Editing a nanobody against an Oscillospiraceae DNA-packaging protein

The target is a DNA-packaging protein from Oscillospiraceae, possibly a single domain of it: MLTVQDLRAYLRLTSDKLDQEIQDTMDAAKLDLASAGMNDVDNALVDMAIKLYARWKFNYADKADQYRRDYQELKAALALVYPQGEEDQNV

The starting binder is a nanobody: QVQLVESGGGLVQAGGSLRLSCAASGSIASMLLVGWYRQAPGKQRELVAAIRSKGKPNYADSVKGRFTLSRDNAKNTVYLQMNSLKPEDTAVYYCNVLDDGMYWGQGTQVTVSS

A model of the two together, with the target as the first chain:
């Protein structure tokens, strides 16, 4: 399960001062993924999509546009490989 | 860092076949998702086929039944066998790998003449 602490590290942040903003960003990513048919999916691919979304929204390394495009491409791939409602059965 | 090298593109007559290869190298962890995308002139890049590390290949409707995606995990290589090619399959084909980030190859041109 992806956590706020995991995203803080992925964004190379060293304090918890933005943890609420990170949580809000995770929640927004989950809603956007749900609109693309990724409801209640908990797996490594969805976690990676949330990571890309966060890097986009935080303009990580001044490359927000790159992360936006990568997020959108991964979202399309998730819709292809995970028919609606499918969950990852393996850990 | 993952590096991707595509090969196998070229010029082929309608109804023909091509096999694309994508060799991944570098610091490879899991290759969680491997995909082939294509971009035709004047169009947006579109997903053609993708495979999860633990799943069966999945295909866009436009290529289903004609294209076959496979992977050789021992060689970190993914293949796209393209049969019954049509002029509308003409595009630059890109390999994409999701590992610790998202990685793209340079693309290989496929041209199908009628």
């Amino acid at each position: 399960m992806l956590t706020v602490q995991d995203l803080r590290a992925y964004l190379r942040l060293t304090s918890d001062k933005l943890d609420q903003e990170i949580q809000d960003t995770m929640d927004a990513a989950k809603l956007d993924l749900a609109s693309a048919g990724m409801n209640d999916v908990d797996n490594a691919l969805v976690d990676m999509a949330i990571k890309l979304y966060a890097r986009w929204k935080f303009n990580y390394a001044d490359k927000a546009d790159q992360y936006r495009r990568d997020y959108q491409e991964l979202k399309a791939a998730l819709a292809l490989v995970y028919p609606q409602g499918e969950e990852d059965q393996n850990v | 860092q993952v590096q991707l090298v595509e090969s196998g593109g070229g010029l082929v007559q309608a109804g023909g076949s091509l096999r694309l290869s994508c060799a991944a190298s570098g610091s490879i962890a899991s290759m969680l998702l491997v995909g082939w995308y294509r971009q035709a002139p004047g169009k947006q890049r579109e997903l053609v086929a993708a495979i999860r590390s633990k799943g069966k290949p999945n295909y866009a409707d436009s290529v289903k039944g004609r294209f076959t995606l496979s992977r050789d995990n021992a060689k970190n290589t993914v293949y796209l066998q393209m049969n019954s090619l049509k002029p509308e399959d003409t595009a630059v084909y890109y390999c994409n790998v999701l590992d610790d980030g998202m990685y793209w190859g340079q693309g290989t041109q496929v041209t199908v003449s009628s």

The site is largely helical. A nonpolar stretch of the target, including Leu45, Met48, Leu74, Ala77, Leu80 and Val81, lies beside the acidic Asp70 and Glu73. The nanobody meets it with both its framework and its binding loops, CDR1 to CDR3. Numbering is sequential along each chain and follows no antibody scheme.

All structures and binding effects here are computed predictions, and none is a laboratory measurement. Each design is compared with the template, the best design up to that point.

What does D99E, in the binder's CDR3, do? Result: It is predicted to be tolerated, and the template stays. Aspartate and glutamate both only graze target Met48, so the longer acid finds no new partner. Binder Trp104 loses its hydrogen bond to target Asp70 at no evident cost.

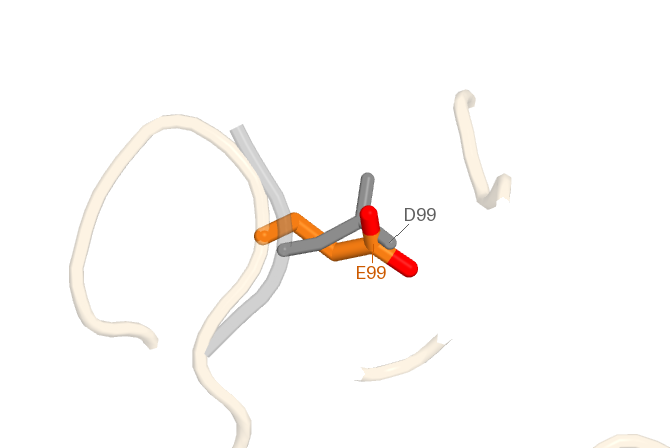
D99E, with the old side chain gray and the new one orange; target residues, blue in these close-ups, are too distant to appear here. Each close-up shows one of several predicted models, with close polar atoms joined by dashes; some don't hold up in repeat predictions, and the text doesn't count them.

How does A50V, in CDR2, fare? Result: It is predicted to strengthen binding and becomes the template. Alanine hardly reaches target Leu80 and Val81, whereas valine rests against both. Its extra methyl groups probably fill a nonpolar gap, although binder Asn58 gives up its contact with Val81.

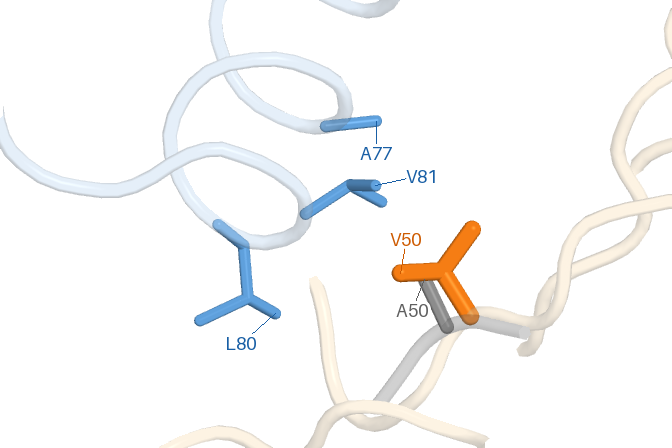
A50V with target Ala77, Leu80 and Val81.

What about L32Q, in CDR1? Result: Binding is predicted to weaken, so the edit is dropped. Leucine lies against target Ala44, while glutamine lies against Leu45, and binder Met102 gains contact with target Glu73. A polar amide is probably a poorer match for this nonpolar surface.

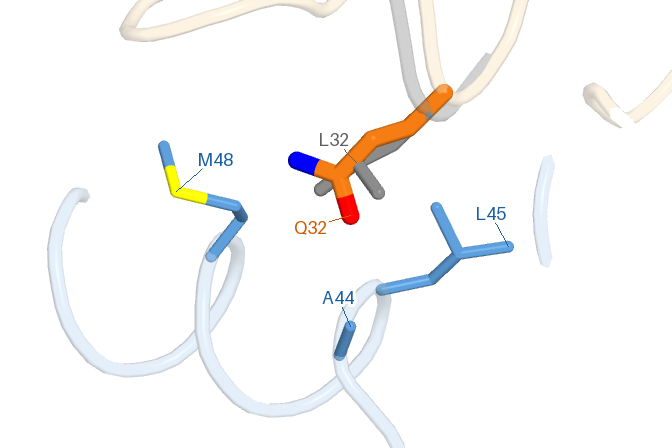
L32Q with target Ala44, Leu45 and Met48.

What happens with D99Y+M102L, both in CDR3? Result: The pair is predicted to be damaging and is not kept. Tyrosine, like aspartate, only brushes target Met48. Met102 touches target Asp70 and Leu74, but leucine keeps only Asp70. Its shorter reach may be responsible, though the two edits cannot be separated.

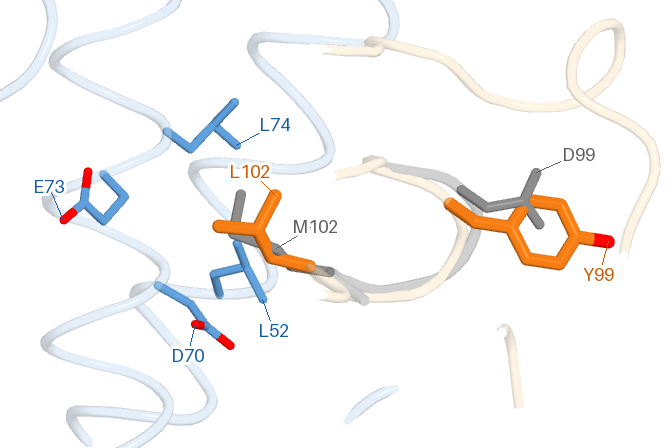
D99Y+M102L with target Leu52, Asp70, Glu73 and Leu74.

Where does L33Y, in CDR1, lead? Result: It is predicted to weaken binding greatly, and Leu33 stays. In the template, leucine sits against target Leu45. Tyrosine reaches Leu74 and Ala77 as well, but more contact need not mean a better fit: the ring may crowd the site and bury its hydroxyl among nonpolar groups.

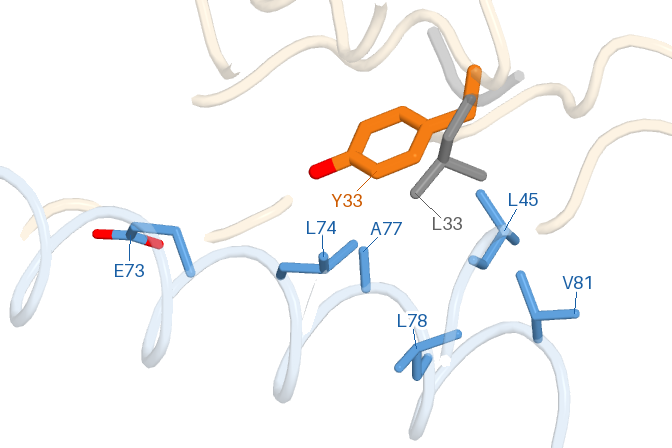
L33Y with nearby target residues, including Leu45, Leu74 and Ala77.

And L33G, at the same position? Result: This is predicted to be highly damaging and is discarded. Glycine has no side chain to set against target Leu45, and the modelled complex is too uncertain for its contacts to be read. Lost packing and a looser loop are both plausible causes.

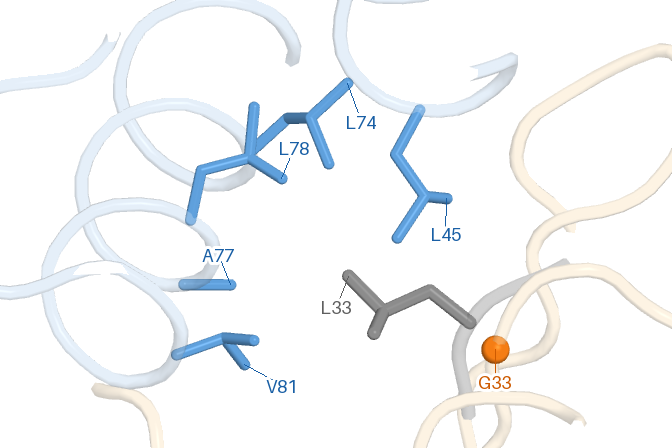
L33G with target Leu45, Leu74, Ala77, Leu78 and Val81.

What comes of S53Q+D99L, in CDR2 and CDR3? Result: Together they are predicted to be advantageous, and both enter the template. Neither serine nor glutamine at 53 holds a steady contact with the target, and leucine at 99 skims target Met48 just as aspartate does. Binder Val50 even eases away from target Leu80. The contacts do not explain the gain, and neither edit can take the credit alone.

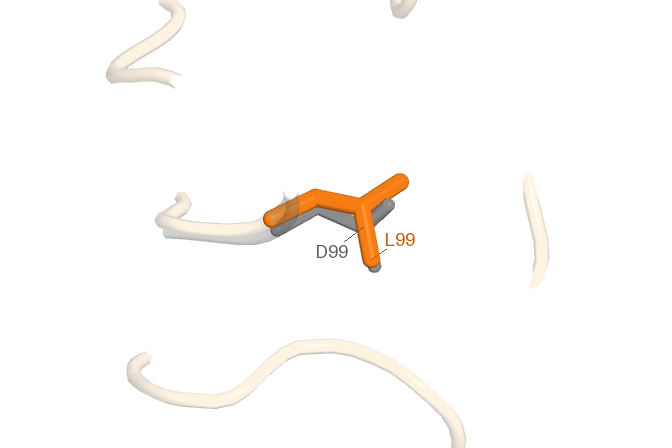
D99L, with no target residue near enough to be drawn.

How does G101E, in CDR3, compare? Result: The edit is predicted to strengthen binding and is carried forward. Glycine makes only glancing contact with target Tyr10, Met48 and Leu52. Glutamate forms a salt bridge with target Arg55 and a hydrogen bond with Tyr67. Its carboxylate suits both the positive arginine and the tyrosine hydroxyl, which likely accounts for the gain.

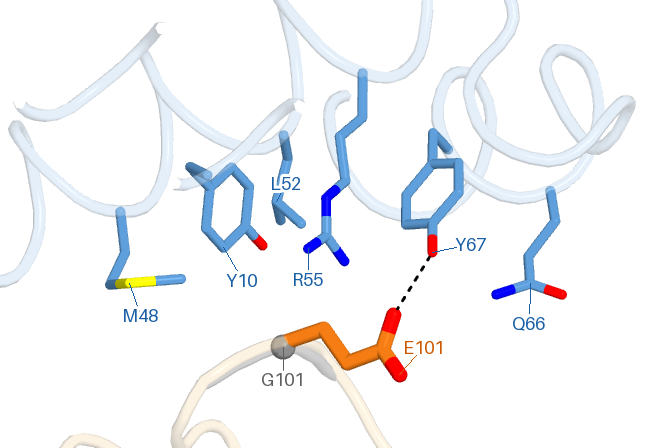
G101E with nearby target residues, including Arg55 and Tyr67.

What if that position then takes E101L? Result: Much weaker binding is predicted, so Glu101 remains. Leucine can form neither the salt bridge nor the hydrogen bond, and it scarcely meets target Tyr10 and Arg55. Simply occupying the space appears insufficient.

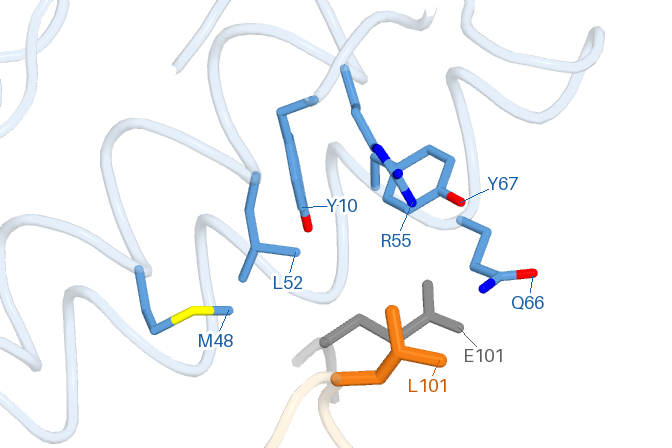
E101L with nearby target residues, including Tyr10, Arg55 and Tyr67.

What does D100E do next door? Result: Binding is predicted to stay about the same, and the template keeps Asp100. Either residue makes a hydrogen bond to target Tyr10 through its own backbone, which may be why side-chain length matters little.

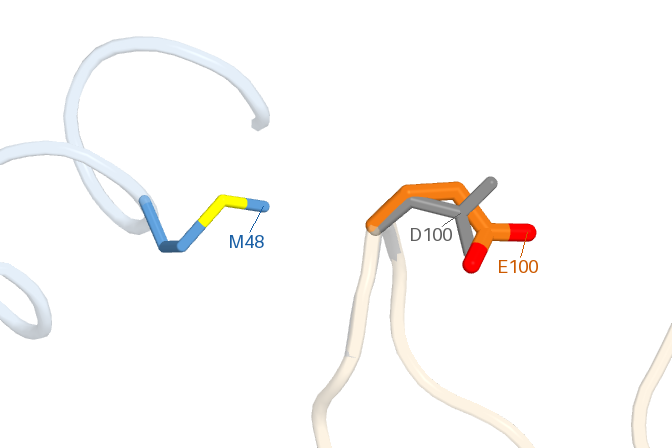
D100E with target Met48.

Back in CDR1, how does L33F fare? Result: It is predicted to weaken binding and is set aside. Phenylalanine extends beyond leucine's partner, target Leu45, to Leu74 and Ala77. Meanwhile binder Arg45 loses its salt bridge with target Glu73, and binder Met102 loses contact with target Leu52. Even without a hydroxyl, a ring seems bulky enough to shift the interface.

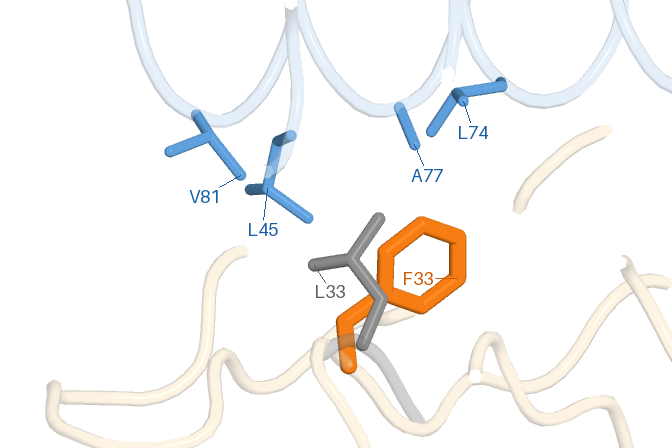
L33F with target Leu45, Leu74, Ala77 and Val81.

What is the effect of N58S, in CDR2? Result: The change is predicted to be tolerated but is not adopted. Serine leans on target Leu80 as asparagine does, suggesting that this contact does not need the amide.

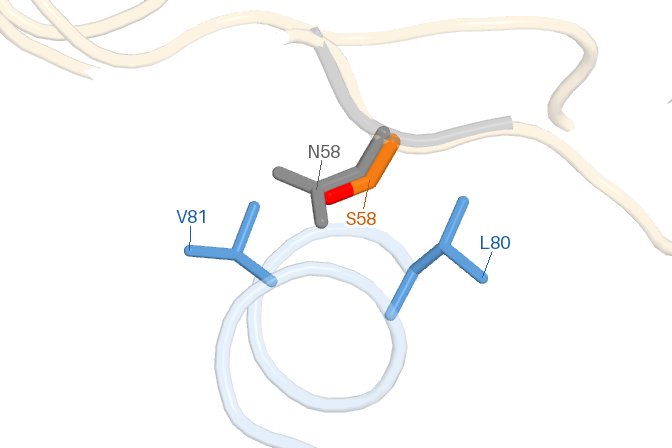
N58S with target Leu80 and Val81.

What follows from E101R, in CDR3? Result: It is predicted to be severely damaging, and the template stands. Arginine gives up glutamate's bonds to target Arg55 and Tyr67, instead touching and hydrogen bonding to Gln66. Binder Met102 gains a backbone hydrogen bond to target Asp70 but leaves Leu52, and binder Tyr37 loses its hold on target Glu73. Repulsion from Arg55 plausibly drives the rearrangement.

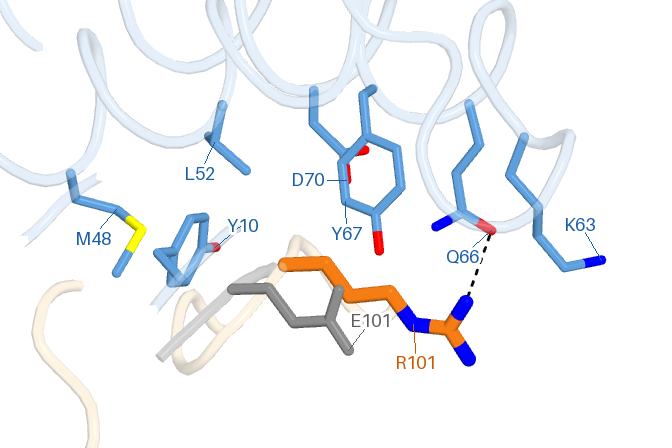
E101R with nearby target residues, including Gln66, Tyr67 and Asp70.

How about V50N+L99I, in CDR2 and CDR3? Result: The combination is predicted to weaken binding sharply and is dropped. In this template, Val50 lightly touches target Ala77, Leu80 and Val81, and asparagine keeps only the faint contacts with Ala77 and Val81. Isoleucine, like leucine, just grazes target Met48. Binder Tyr37 loses its hydrogen bond to the backbone of target Glu73, and binder Met102 slips off target Leu52. An amide beside a nonpolar patch is a reasonable suspect, but neither edit is tested alone.

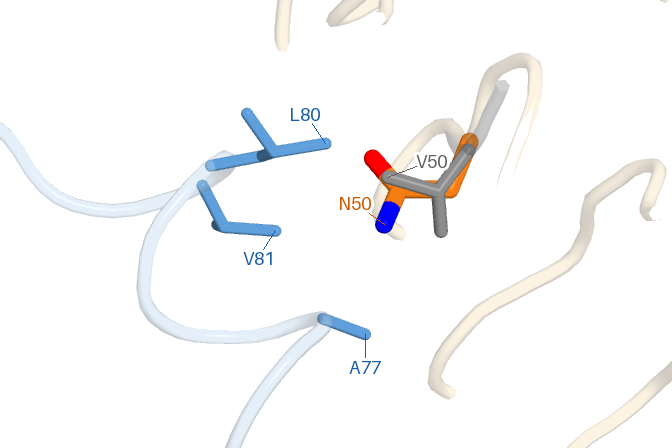
V50N with target Ala77, Leu80 and Val81.

What does M102H, in CDR3, bring? Result: A large loss of binding is predicted, so Met102 stays. Methionine spans target Leu52, Asp70, Glu73 and Leu74, while histidine retains only Asp70. Binder Tyr37 also parts from target Glu73, and binder Glu101 loses its bond to target Tyr67. A rigid, polar ring probably cannot follow this surface as a flexible, nonpolar chain does.

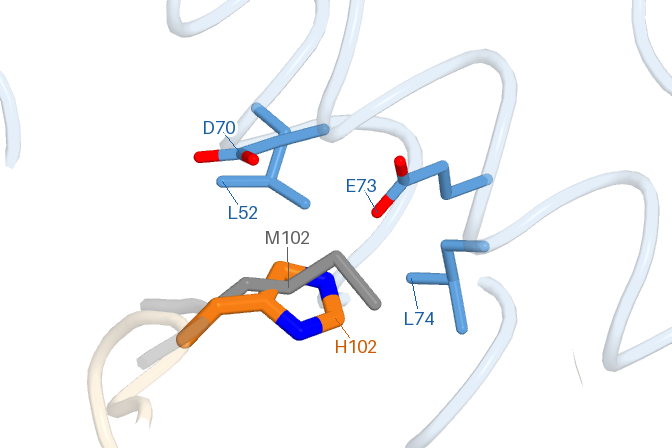
M102H with target Leu52, Asp70, Glu73 and Leu74.

And Y59M, in CDR2? Result: It is predicted to leave binding essentially unchanged, and Tyr59 is retained. Both side chains are only in slight contact with target Leu80, so little seems at stake. Binder Arg45 comes near the like-charged target Arg69 without an apparent penalty.

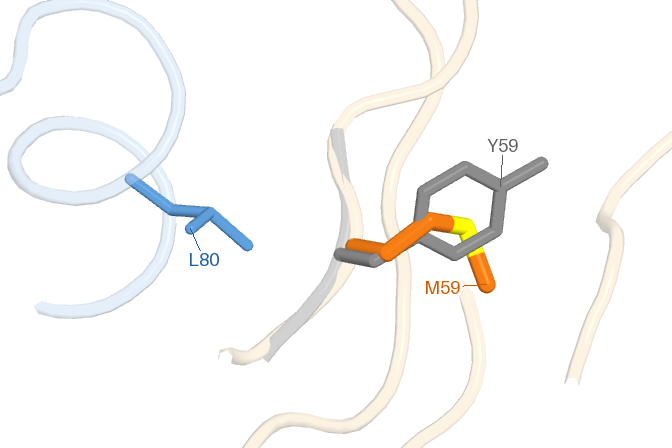
Y59M with target Leu80.

What happens with L98M, in CDR3? Result: It is predicted to be damaging and is not kept. Both residues nestle against target Met48 and Leu74, so the contacts alone do not explain the loss. Branched leucine may fit more snugly, or give up less freedom on binding.

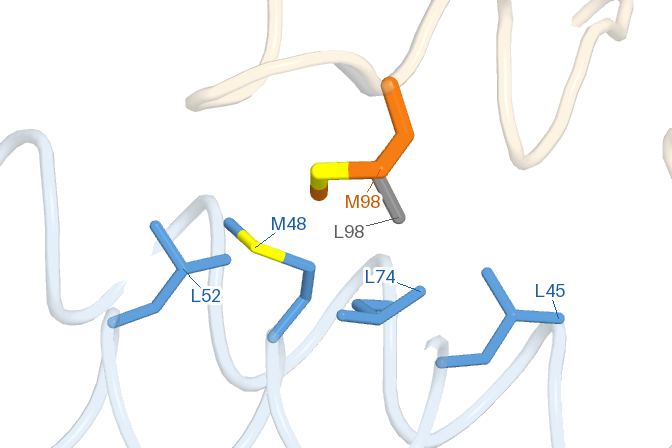
L98M with target Leu45, Met48, Leu52 and Leu74.

The best design overall carries A50V+S53Q+D99L+G101E. It has a confidently modelled interface and is predicted to bind far more strongly than the starting nanobody.

Its sequence is: QVQLVESGGGLVQAGGSLRLSCAASGSIASMLLVGWYRQAPGKQRELVAVIRQKGKPNYADSVKGRFTLSRDNAKNTVYLQMNSLKPEDTAVYYCNVLLDEMYWGQGTQVTVSS

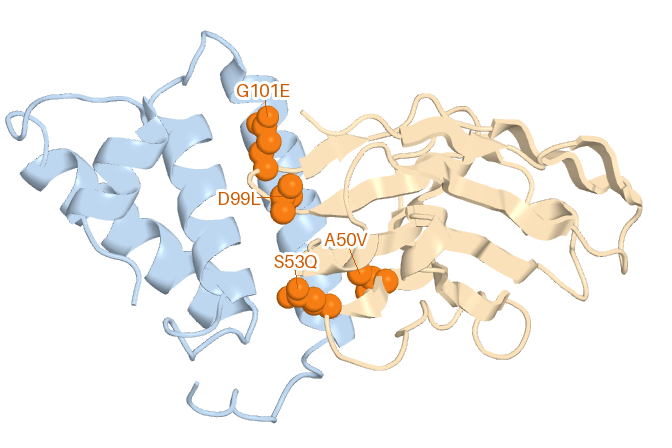
The whole final complex, with the target pale blue, the binder pale orange and the side chains that differ from the start as orange spheres.

What, then, does this target want from a binder? On its nonpolar surface, the predictions favor aliphatic side chains of the proper size: binder Leu32 near target Ala44, Leu33 against Leu45, Val50 near Leu80 and Val81, Leu98 against Met48 and Leu74, and flexible Met102 reaching from Leu52 to Leu74. They also favor an acid, glutamate, at binder position 101, facing target Arg55 and Tyr67.

Other modelled contacts are never edited directly. Binder Tyr37, Arg45 and Trp104 engage the target's acidic Asp70 and Glu73 region, Leu47 covers target Ala77 and Leu80, and Arg52 hydrogen bonds to target Tyr82. Binder positions 58, 59 and 100 accept the substitutions tried, while Gln53 and Leu99 are favored only as a pair.

The predictions argue against glutamine at 32, aromatic rings or glycine at 33, methionine at 98, leucine or arginine at 101, and histidine at 102. They favor a matched shape and charge over simply touching more of the target.